The target was a LuxR C-terminal-related transcriptional regulator from Sutterella.

Target sequence, possibly a single domain of the protein: MALKKSPAYGVVTQVDAPQEPLSEREEQVARLVLSGLTNRDIAERLGLSKRTVEFFRANAMRKLGAHNAKELRHRFKLRYP

Starting antibody Fv, with each chain numbered sequentially: VH: QVQLKQSDAELVKPGASVKISCKASGYTLISNFFHWVKQKPEQGLDWIGYINLYTGVTKYNEKFKDKVTLTADKSSSTASMHLNSLTSEDSAVYFCKRNDLTIDYWGQGTTLTVSS VL: DILMTQSHKFMSTSVGDRVSITCKASQDLDEFVAWYQQKPGRSPKVLIYSITKRATGVPDRFTGSGSGTDFTLTISNVQSEDLTDYFCQQNLNDSLTFGVGTKLELK

Co-folded model of the target and the binder:
């Protein structure tokens, strides 16, 4: 763990917890969420249960530090332009 | 729609290095992952690892981590697999593959023959 | 590491028969199991994903079943083009493990 002091980084984003990359399924689910699909629609497209889609969605949000769809879009776009 | 075109067959000597490439066309919005799979004659399929074309993130099957290095070039939509210190055990067909929703895309395979 | 065991490397059958190819995983795979077909000189082709779901264009005679650690690919009304290799595959954690394969041969 690195403790970081950043007085020189005015508008720079704070250092978050170590960034864990999205898995393949997490990236797929995130893209479909941002395309406006419901968990049910995503489950149909990926051939997975809705419960499984909810699991990947929650993991993607956790890894990106997003607490809602708006934050998810912002944070996803930063890493996956 | 998505097509994966792999580089041509290679005949190389033991101890050499080789690069096998996989070029994607018809890019999809869903997955940027290129998986690599090894198949020796009359044998099963060994997963080597993946690379994300966009982020460069890799994951390797432990069995191959000292043999293989995966790279990607997003400008050409090409993933490459580098094999070092070749031996006859590396003689195989190597496939790249991608997923798009429920559809599985495979390259045509690249035959590598390591022969003295 | 997750192991996928196909206990029969070879199985004999006749055209028109029903055959079941089995696969056992070293751990519970939830729904993260697929079945692949591979013809000589060709790339593998997915037949079944998520245990039971047929991939696009796969005939109804191919069905997948199972749960936990035990999975089955069943081919009803076997056709001559079905006499080839079949692999189960796990994809639980983005690593892929294939079974060693089962070759379906003419009796």
């Amino acid at each position: 763990m690195a403790l970081k002091k950043s007085p020189a980084y005015g508008v720079v984003t704070q250092v978050d917890a170590p960034q864990e990359p999205l898995s393949e399924r997490e990236e797929q689910v995130a893209r479909l969420v941002l395309s406006g699909l419901t968990n049910r629609d995503i489950a149909e497209r990926l051939g997975l249960s809705k419960r499984t889609v909810e699991f990947f969605r929650a993991n993607a949000m956790r890894k990106l530090g997003a607490h809602n769809a708006k934050e998810l879009r912002h944070r996803f776009k930063l890493r996956y332009p | 729609q998505v097509q994966l075109k792999q580089s041509d067959a290679e005949l190389v000597k033991p101890g050499a290095s080789v690069k096998i490439s996989c070029k994607a066309s018809g890019y999809t919005l869903i997955s940027n992952f290129f998986h690599w799979v090894k198949q020796k004659p009359e044998q099963g399929l060994d997963w080597i690892g993946y690379i994300n074309l966009y982020t460069g993130v890799t994951k390797y099957n432990e069995k191959f981590k000292d043999k293989v290095t995966l790279t990607a070039d997003k400008s050409s939509s090409t993933a490459s697999m580098h094999l070092n210190s070749l031996t006859s055990e590396d003689s195989a067909v190597y496939f790249c593959k991608r997923n798009d929703l429920t559809i599985d895309y495979w390259g045509q395979g690249t035959t590598l023959t390591v022969s003295s | 590491d997750i192991l996928m065991t196909q206990s029969h490397k070879f199985m004999s059958t006749s055209v028109g028969d029903r055959v079941s190819i089995t696969c056992k995983a070293s751990q519970d795979l939830d729904e993260f199991v697929a079945w692949y077909q591979q013809k000589p000189g060709r790339s593998p082709k997915v037949l079944i994903y998520s245990i039971t779901k047929r991939a696009t264009g796969v005939p109804d005679r191919f069905t997948g079943s199972g749960s936990g650690t035990d999975f089955t690919l069943t081919i009803s009304n076997v056709q001559s083009e079905d006499l080839t290799d079949y692999f189960c595959q796990q994809n639980l954690n983005d690593s892929l493990t294939f079974g060693v394969g089962t070759k379906l041969e003419l009796k």

Binding was never measured, and every structure and outcome described here is a computed prediction.

## Round 1: Heavy-chain position 32

Heavy-chain Asn32Thr changed a CDR-H1 residue that hydrogen-bonded to target Glu27. The variant was predicted to keep roughly the affinity of the starting design, which remained the current lead. Threonine bonded to the same glutamate, suggesting that either small polar side chain could serve.

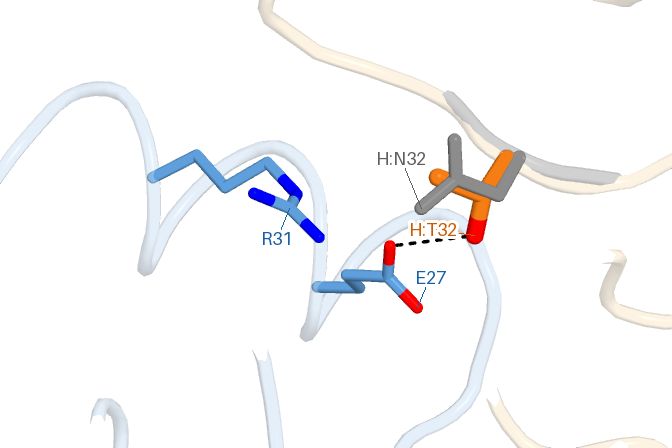
Heavy-chain Asn32Thr, with the old side chain in gray, the new one in orange and target Glu27 and Arg31 in blue. These views use one predicted model apiece and draw its polar contacts as dashes; the text counts only contacts that most of the models share.

## Round 2: Across the light-chain loops

Light-chain Glu31Met/Lys53Arg/Leu92Ser altered all three CDRs of that chain. Glu31 had rested against target Leu48 and hydrogen-bonded to target Ser49 and Thr52, Lys53 had touched target Gly47, and Leu92 had no consistent partner. The combination was predicted to be highly detrimental to binding and was dropped. The complex could not be modelled reliably. Methionine cannot reproduce glutamate's hydrogen bonds, a plausible cause, although the other changes may have contributed.

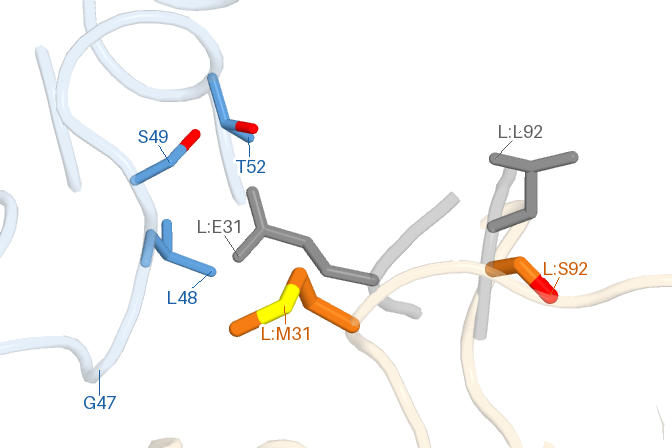
Light-chain Glu31Met/Leu92Ser, shown with target Gly47, Leu48, Ser49 and Thr52.

## Round 3: Leucine at light-chain 94

Light-chain Asp94Leu replaced a CDR-L3 aspartate that lay against target Ser23 and Glu24, hydrogen-bonding to the glutamate's backbone despite their shared negative charge. The predicted outcome was a large loss of binding, so aspartate stayed. No dependable pose emerged. Leucine's side chain cannot hydrogen-bond, which may have outweighed any relief from repulsion.

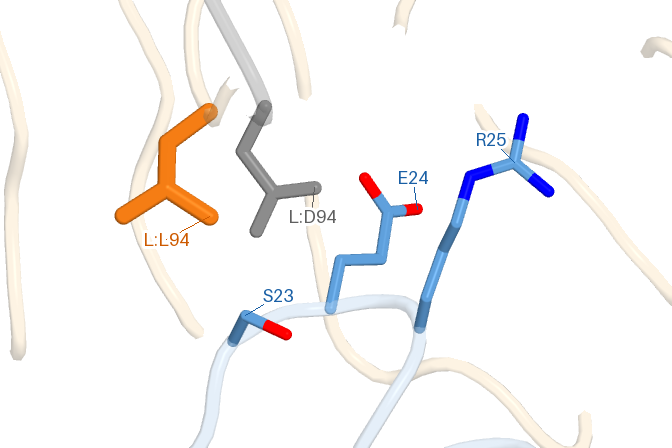
Light-chain Asp94Leu, shown with target Ser23, Glu24 and Arg25.

## Round 4: Lysine at light-chain 94

Light-chain Asp94Lys reversed the charge of the same residue beside target Glu24. In the prediction, this made the antibody bind far worse, and it was discarded. Again the binder could not be placed with confidence. An opposite charge apparently could not substitute for a short hydrogen-bond acceptor.

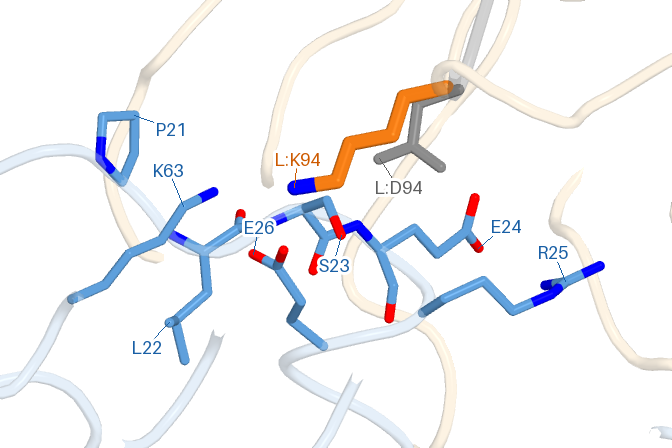
Light-chain Asp94Lys laid onto the current lead's pose, with target residues including Ser23, Glu24, Arg25 and Glu26.

## Round 5: CDR-H3 and the light-chain framework

Heavy-chain Asn99Tyr/Leu101His came with light-chain Tyr49Asn. The original residues had, respectively, hydrogen-bonded to target Glu24, leaned on target Arg45 and covered target Gly47. The variant was predicted to lose affinity and was not kept.

Heavy-chain His101 reached target Arg45 and Leu46, but heavy-chain Tyr99 only grazed target Glu24 and Gln28, and light-chain Asn49 made no lasting contact. The missing hydrogen bond, the lost packing or both could have been responsible.

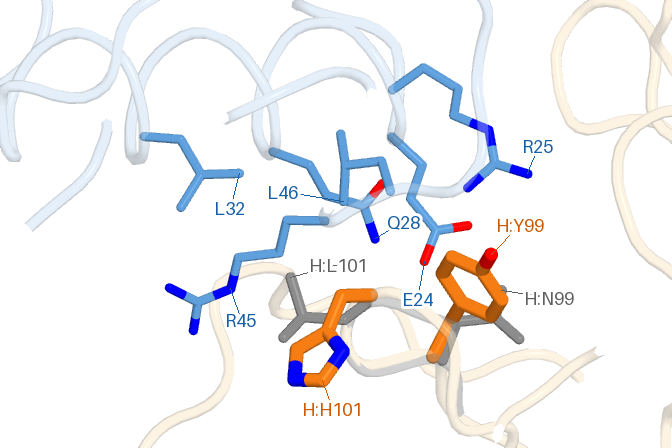
Heavy-chain Asn99Tyr/Leu101His, with target residues including Glu24, Gln28, Arg45 and Leu46.

## Round 6: Asparagine at light-chain 94

Light-chain Asp94Asn removed the charge near target Glu24 while preserving the side chain's shape. It was predicted to be detrimental to binding, though less so than leucine or lysine, and the current lead stood.

Asparagine still touched target Ser23 but lost the bond to the Glu24 backbone. Taken together, the substitutions suggested that this site needed a carboxylate, a strong acceptor for the backbone NH groups often exposed where a helix begins.

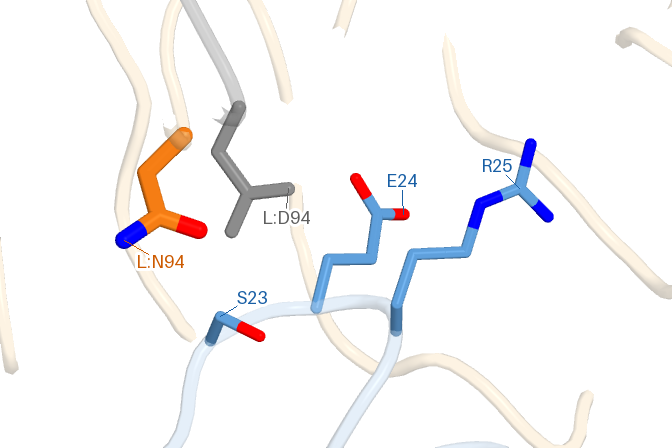
Light-chain Asp94Asn, shown with target Ser23, Glu24 and Arg25.

## Round 7: Heavy-chain position 55

Heavy-chain Thr55Arg lengthened a CDR-H2 residue that sat against target Tyr80. The computed result was a loss of binding, and threonine was retained. Arginine kept that contact and also reached target Arg79, where repulsion between positive charges probably cost more than the extra packing offered.

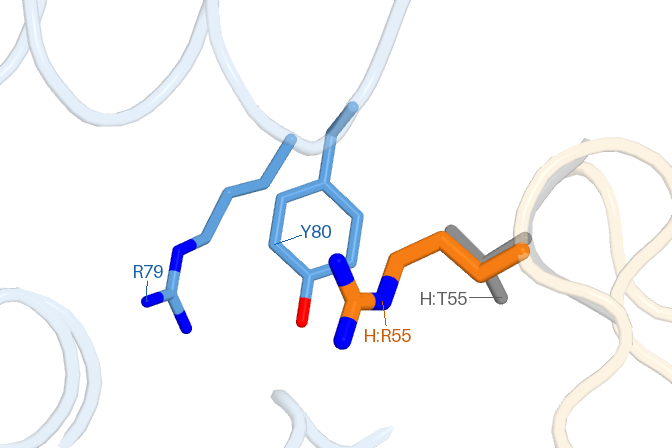
Heavy-chain Thr55Arg, shown with target Arg79 and Tyr80.

## Round 8: Light-chain position 32

Light-chain Phe32Tyr added a hydroxyl to the CDR-L1 ring resting on target Thr52 and Phe56. This made the modelled binding worse, so it was set aside. Tyrosine kept both partners and added target Arg25, while light-chain Asp94 lost its packing against target Glu24. Accommodating the hydroxyl may have shifted the nearby interface.

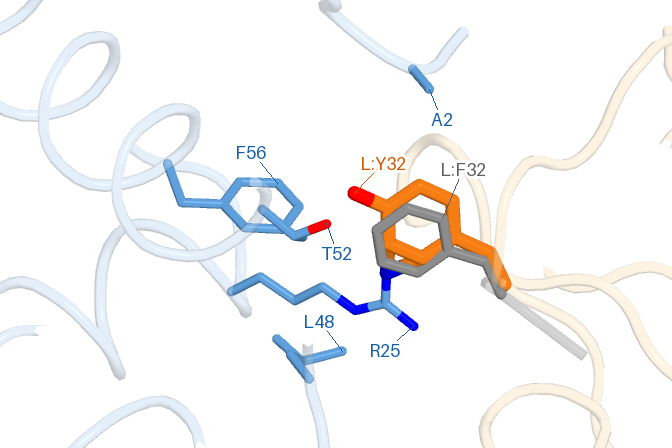
Light-chain Phe32Tyr, with target residues including Arg25, Leu48, Thr52 and Phe56.

## Round 9: Light-chain position 31

Light-chain Glu31Asp shortened the CDR-L1 side chain that engaged target Leu48, Ser49 and Thr52. The variant was expected to lose affinity, and glutamate stayed. Aspartate merely brushed target Leu48 and Ser49, forming none of the former hydrogen bonds. Because the charge was unchanged, insufficient reach was the likely reason.

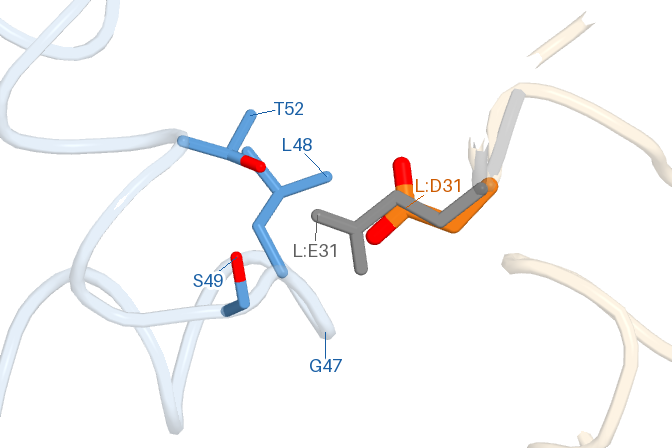
Light-chain Glu31Asp, shown with target Gly47, Leu48, Ser49 and Thr52.

## Round 10: Partners of target Glu24 and Arg51

Heavy-chain Ser31Asp/His35Tyr/Asn99Lys was combined with light-chain Asp30Glu. The heavy-chain residues, in CDR-H1 and CDR-H3, had each hydrogen-bonded to target Glu24, while the CDR-L1 aspartate had formed a salt bridge with target Arg51. The set was predicted to be severely detrimental to binding and was rejected. It yielded no trustworthy pose. Disruption around target Glu24 was a reasonable explanation, but no single change could be blamed.

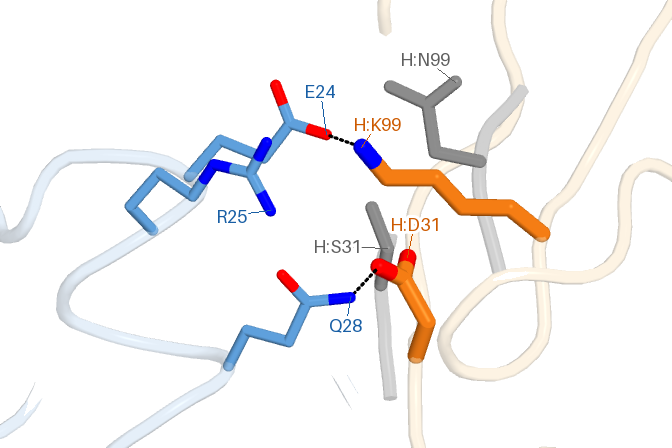
Heavy-chain Ser31Asp/Asn99Lys, shown with target Glu24, Arg25 and Gln28.

## Round 11: Heavy-chain position 29

Heavy-chain Leu29Ile reshaped a CDR-H1 residue with no persistent target contact. The predicted outcome was essentially no change in binding, and leucine remained. Isoleucine hydrogen-bonded to target Arg31 through its backbone, but this added contact brought no evident benefit.

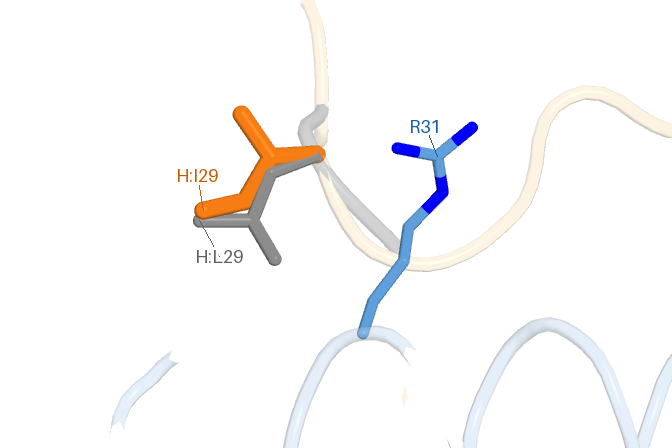
Heavy-chain Leu29Ile, shown with target Arg31.

## Round 12: Heavy-chain position 52

Heavy-chain Asn52Tyr put a large ring in place of a CDR-H2 amide that hydrogen-bonded to target Glu27. This made predicted binding far worse, leaving the current lead in place. With no reliable complex to inspect, the cause was uncertain, but tyrosine may have been too long to fit and bond to the glutamate.

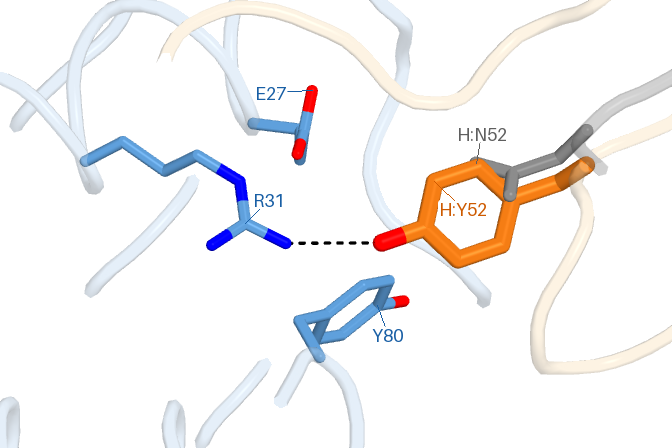
Heavy-chain Asn52Tyr, shown with target Glu27, Arg31 and Tyr80.

## Round 13: CDR-H1, CDR-H2 and CDR-L3

Heavy-chain Ser31Thr/Asn52His came with light-chain Leu96Arg. The serine had hydrogen-bonded to target Glu24 and touched target Gln28, the asparagine had bonded to target Glu27, and the leucine had no regular partner. The variant was predicted to gain affinity and became the current lead.

Light-chain Arg96 formed a salt bridge with target Glu24, although it also approached the like-charged target Arg25. Heavy-chain His52, smaller than tyrosine, preserved the bond to target Glu27. Heavy-chain Thr31 kept its hydrogen bond and pressed against target Glu24, Glu27 and Gln28. Elsewhere, heavy-chain Asn32 lost its bond to target Glu27, and light-chain Asp94 no longer packed against target Glu24 or lay close to its charge. The salt bridge was an appealing explanation, but was never tested alone.

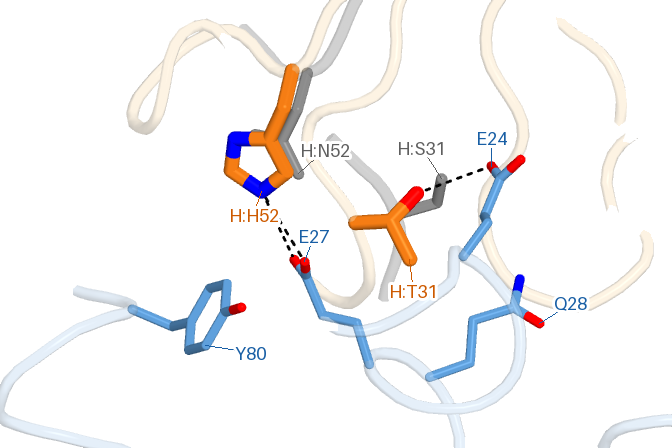
Heavy-chain Ser31Thr/Asn52His, shown with target Glu24, Glu27, Gln28 and Tyr80.

## Round 14: Heavy-chain position 31

Heavy-chain Thr31Ser restored the original residue where threonine had contacted target Glu24, Glu27 and Gln28. The reversal was predicted to be beneficial for binding and was carried forward.

Serine gave up packing but kept the hydrogen bond to target Glu24, and heavy-chain Asn32 regained its bond to target Glu27. Threonine's methyl group may have crowded this spot. The previous gain therefore probably came from heavy-chain His52, light-chain Arg96 or both.

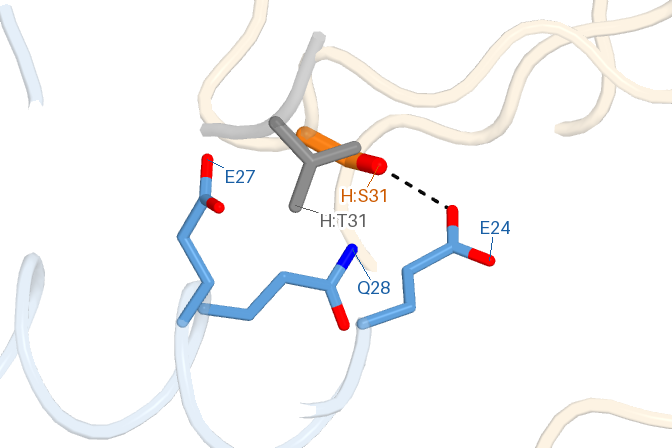
Heavy-chain Thr31Ser, shown with target Glu24, Glu27 and Gln28.

## Round 15: Light-chain position 53

Light-chain Lys53Arg, now on its own, changed the CDR-L2 residue lying against target Gly47. The modelled outcome was a loss of binding, so the current lead kept lysine. Arginine retained the packing and added hydrogen bonds to the backbone of target Gly47 and Leu48. These contacts did not explain the loss.

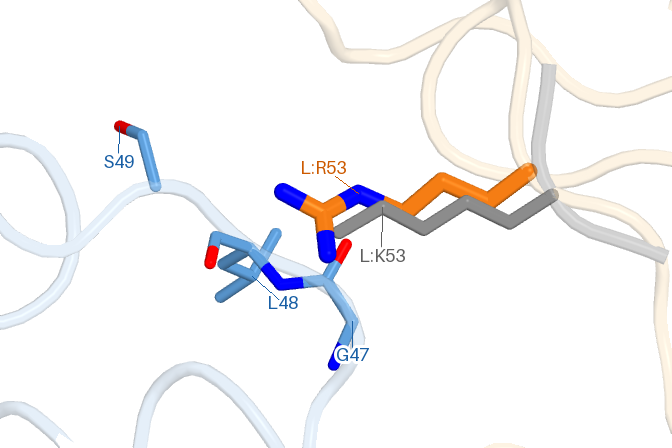
Light-chain Lys53Arg, shown with target Gly47, Leu48 and Ser49.

## Round 16: Two loops on each chain

Heavy-chain Ile30Thr/Leu101Ile was combined with light-chain Lys53Arg/Asn91Glu. Heavy-chain Ile30, in CDR-H1, had rested against target Gln28, Arg31 and Leu32, with its backbone bonded to that arginine. Heavy-chain Leu101 had touched target Arg45. On the light chain, Lys53 had touched target Gly47, and Asn91 in CDR-L3 had hydrogen-bonded to target Arg25. Together, the changes were predicted to make the antibody bind better, and all entered the current lead.

Light-chain Glu91 formed a salt bridge with target Arg25, perhaps also offsetting the nearby charge of light-chain Arg96. Heavy-chain Thr30 traded packing against target Arg31 for a hydrogen bond to target Gln28, while the other changed positions kept their partners. Among unchanged heavy-chain residues, Asn99 bonded to target Glu24, His52 reached target Tyr80, and Asn32 switched to holding target Glu27 through its own backbone. Light-chain Phe32 lost contact with target Thr52. The new polar pairings plausibly helped, but their contributions could not be separated.

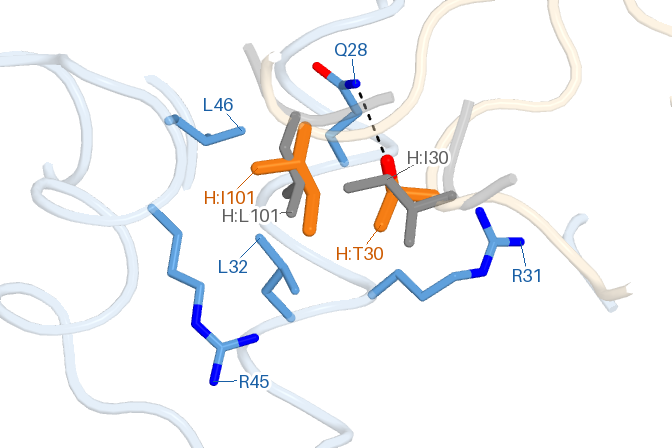
Heavy-chain Ile30Thr/Leu101Ile, shown with target Gln28, Arg31, Leu32, Arg45 and Leu46.

## Round 17: CDR-H2 and CDR-L3

Heavy-chain Tyr54Ala/Thr55Asp came with light-chain Glu91Tyr. The heavy-chain residues had lain against target Pro81 and Tyr80, respectively, and the glutamate had paired with target Arg25. The variant was predicted to lose a great deal of affinity and was dropped. No convincing pose was found. Removing both an aromatic contact and a salt bridge was a likely cause, though the new aspartate could also have mattered.

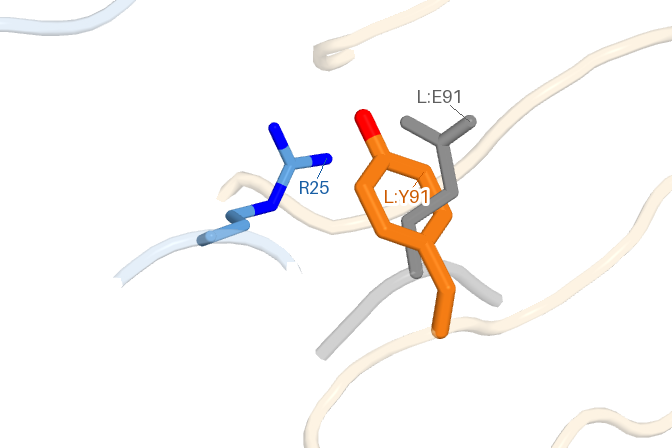
Light-chain Glu91Tyr laid onto the current lead's pose, with target Arg25.

## The final design and the target's preferences

The best design came from round 16 and was predicted to bind far better than the start, with a confidently modelled interface. It carried heavy-chain Ile30Thr/Asn52His/Leu101Ile and light-chain Lys53Arg/Asn91Glu/Leu96Arg.

Final sequence: VH: QVQLKQSDAELVKPGASVKISCKASGYTLTSNFFHWVKQKPEQGLDWIGYIHLYTGVTKYNEKFKDKVTLTADKSSSTASMHLNSLTSEDSAVYFCKRNDITIDYWGQGTTLTVSS VL: DILMTQSHKFMSTSVGDRVSITCKASQDLDEFVAWYQQKPGRSPKVLIYSITRRATGVPDRFTGSGSGTDFTLTISNVQSEDLTDYFCQQELNDSRTFGVGTKLELK

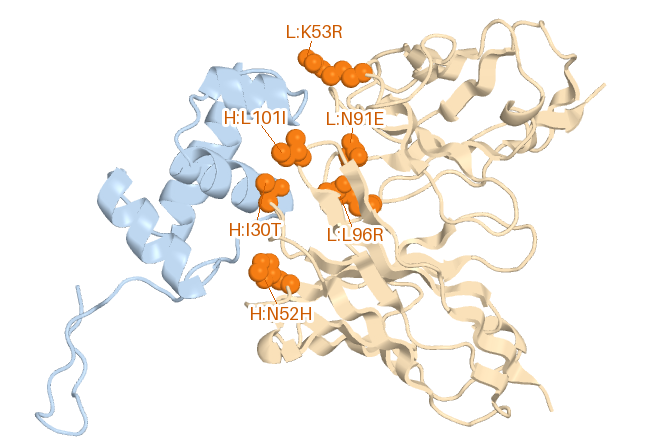
The whole final complex, with the target in pale blue, the binder in pale orange and side chains that differ from the start as orange spheres.

The predictions favored compact polar partners along the target helix bearing Glu24, Glu27 and Gln28. Heavy-chain Ser31, His35 and Asn99 served target Glu24, heavy-chain His52 served target Glu27, and heavy-chain Thr30 served target Gln28. Light-chain Arg96 and Glu91 supplied opposite charges for target Glu24 and Arg25, although each arrived alongside other changes.

Single changes gave the clearest guidance. On the light chain, they favored aspartate at 94 for the target backbone, glutamate at 31 to reach target Ser49 and Thr52, and phenylalanine at 32 against target Phe56. They argued against arginine at heavy-chain 55 and against extra bulk from threonine at heavy-chain 31 or tyrosine at heavy-chain 52. Even light-chain Arg53, present in the final design, was unfavorable alone. Overall, the predictions favored side chains whose length and charge preserved the polar network over those that simply touched more of the target.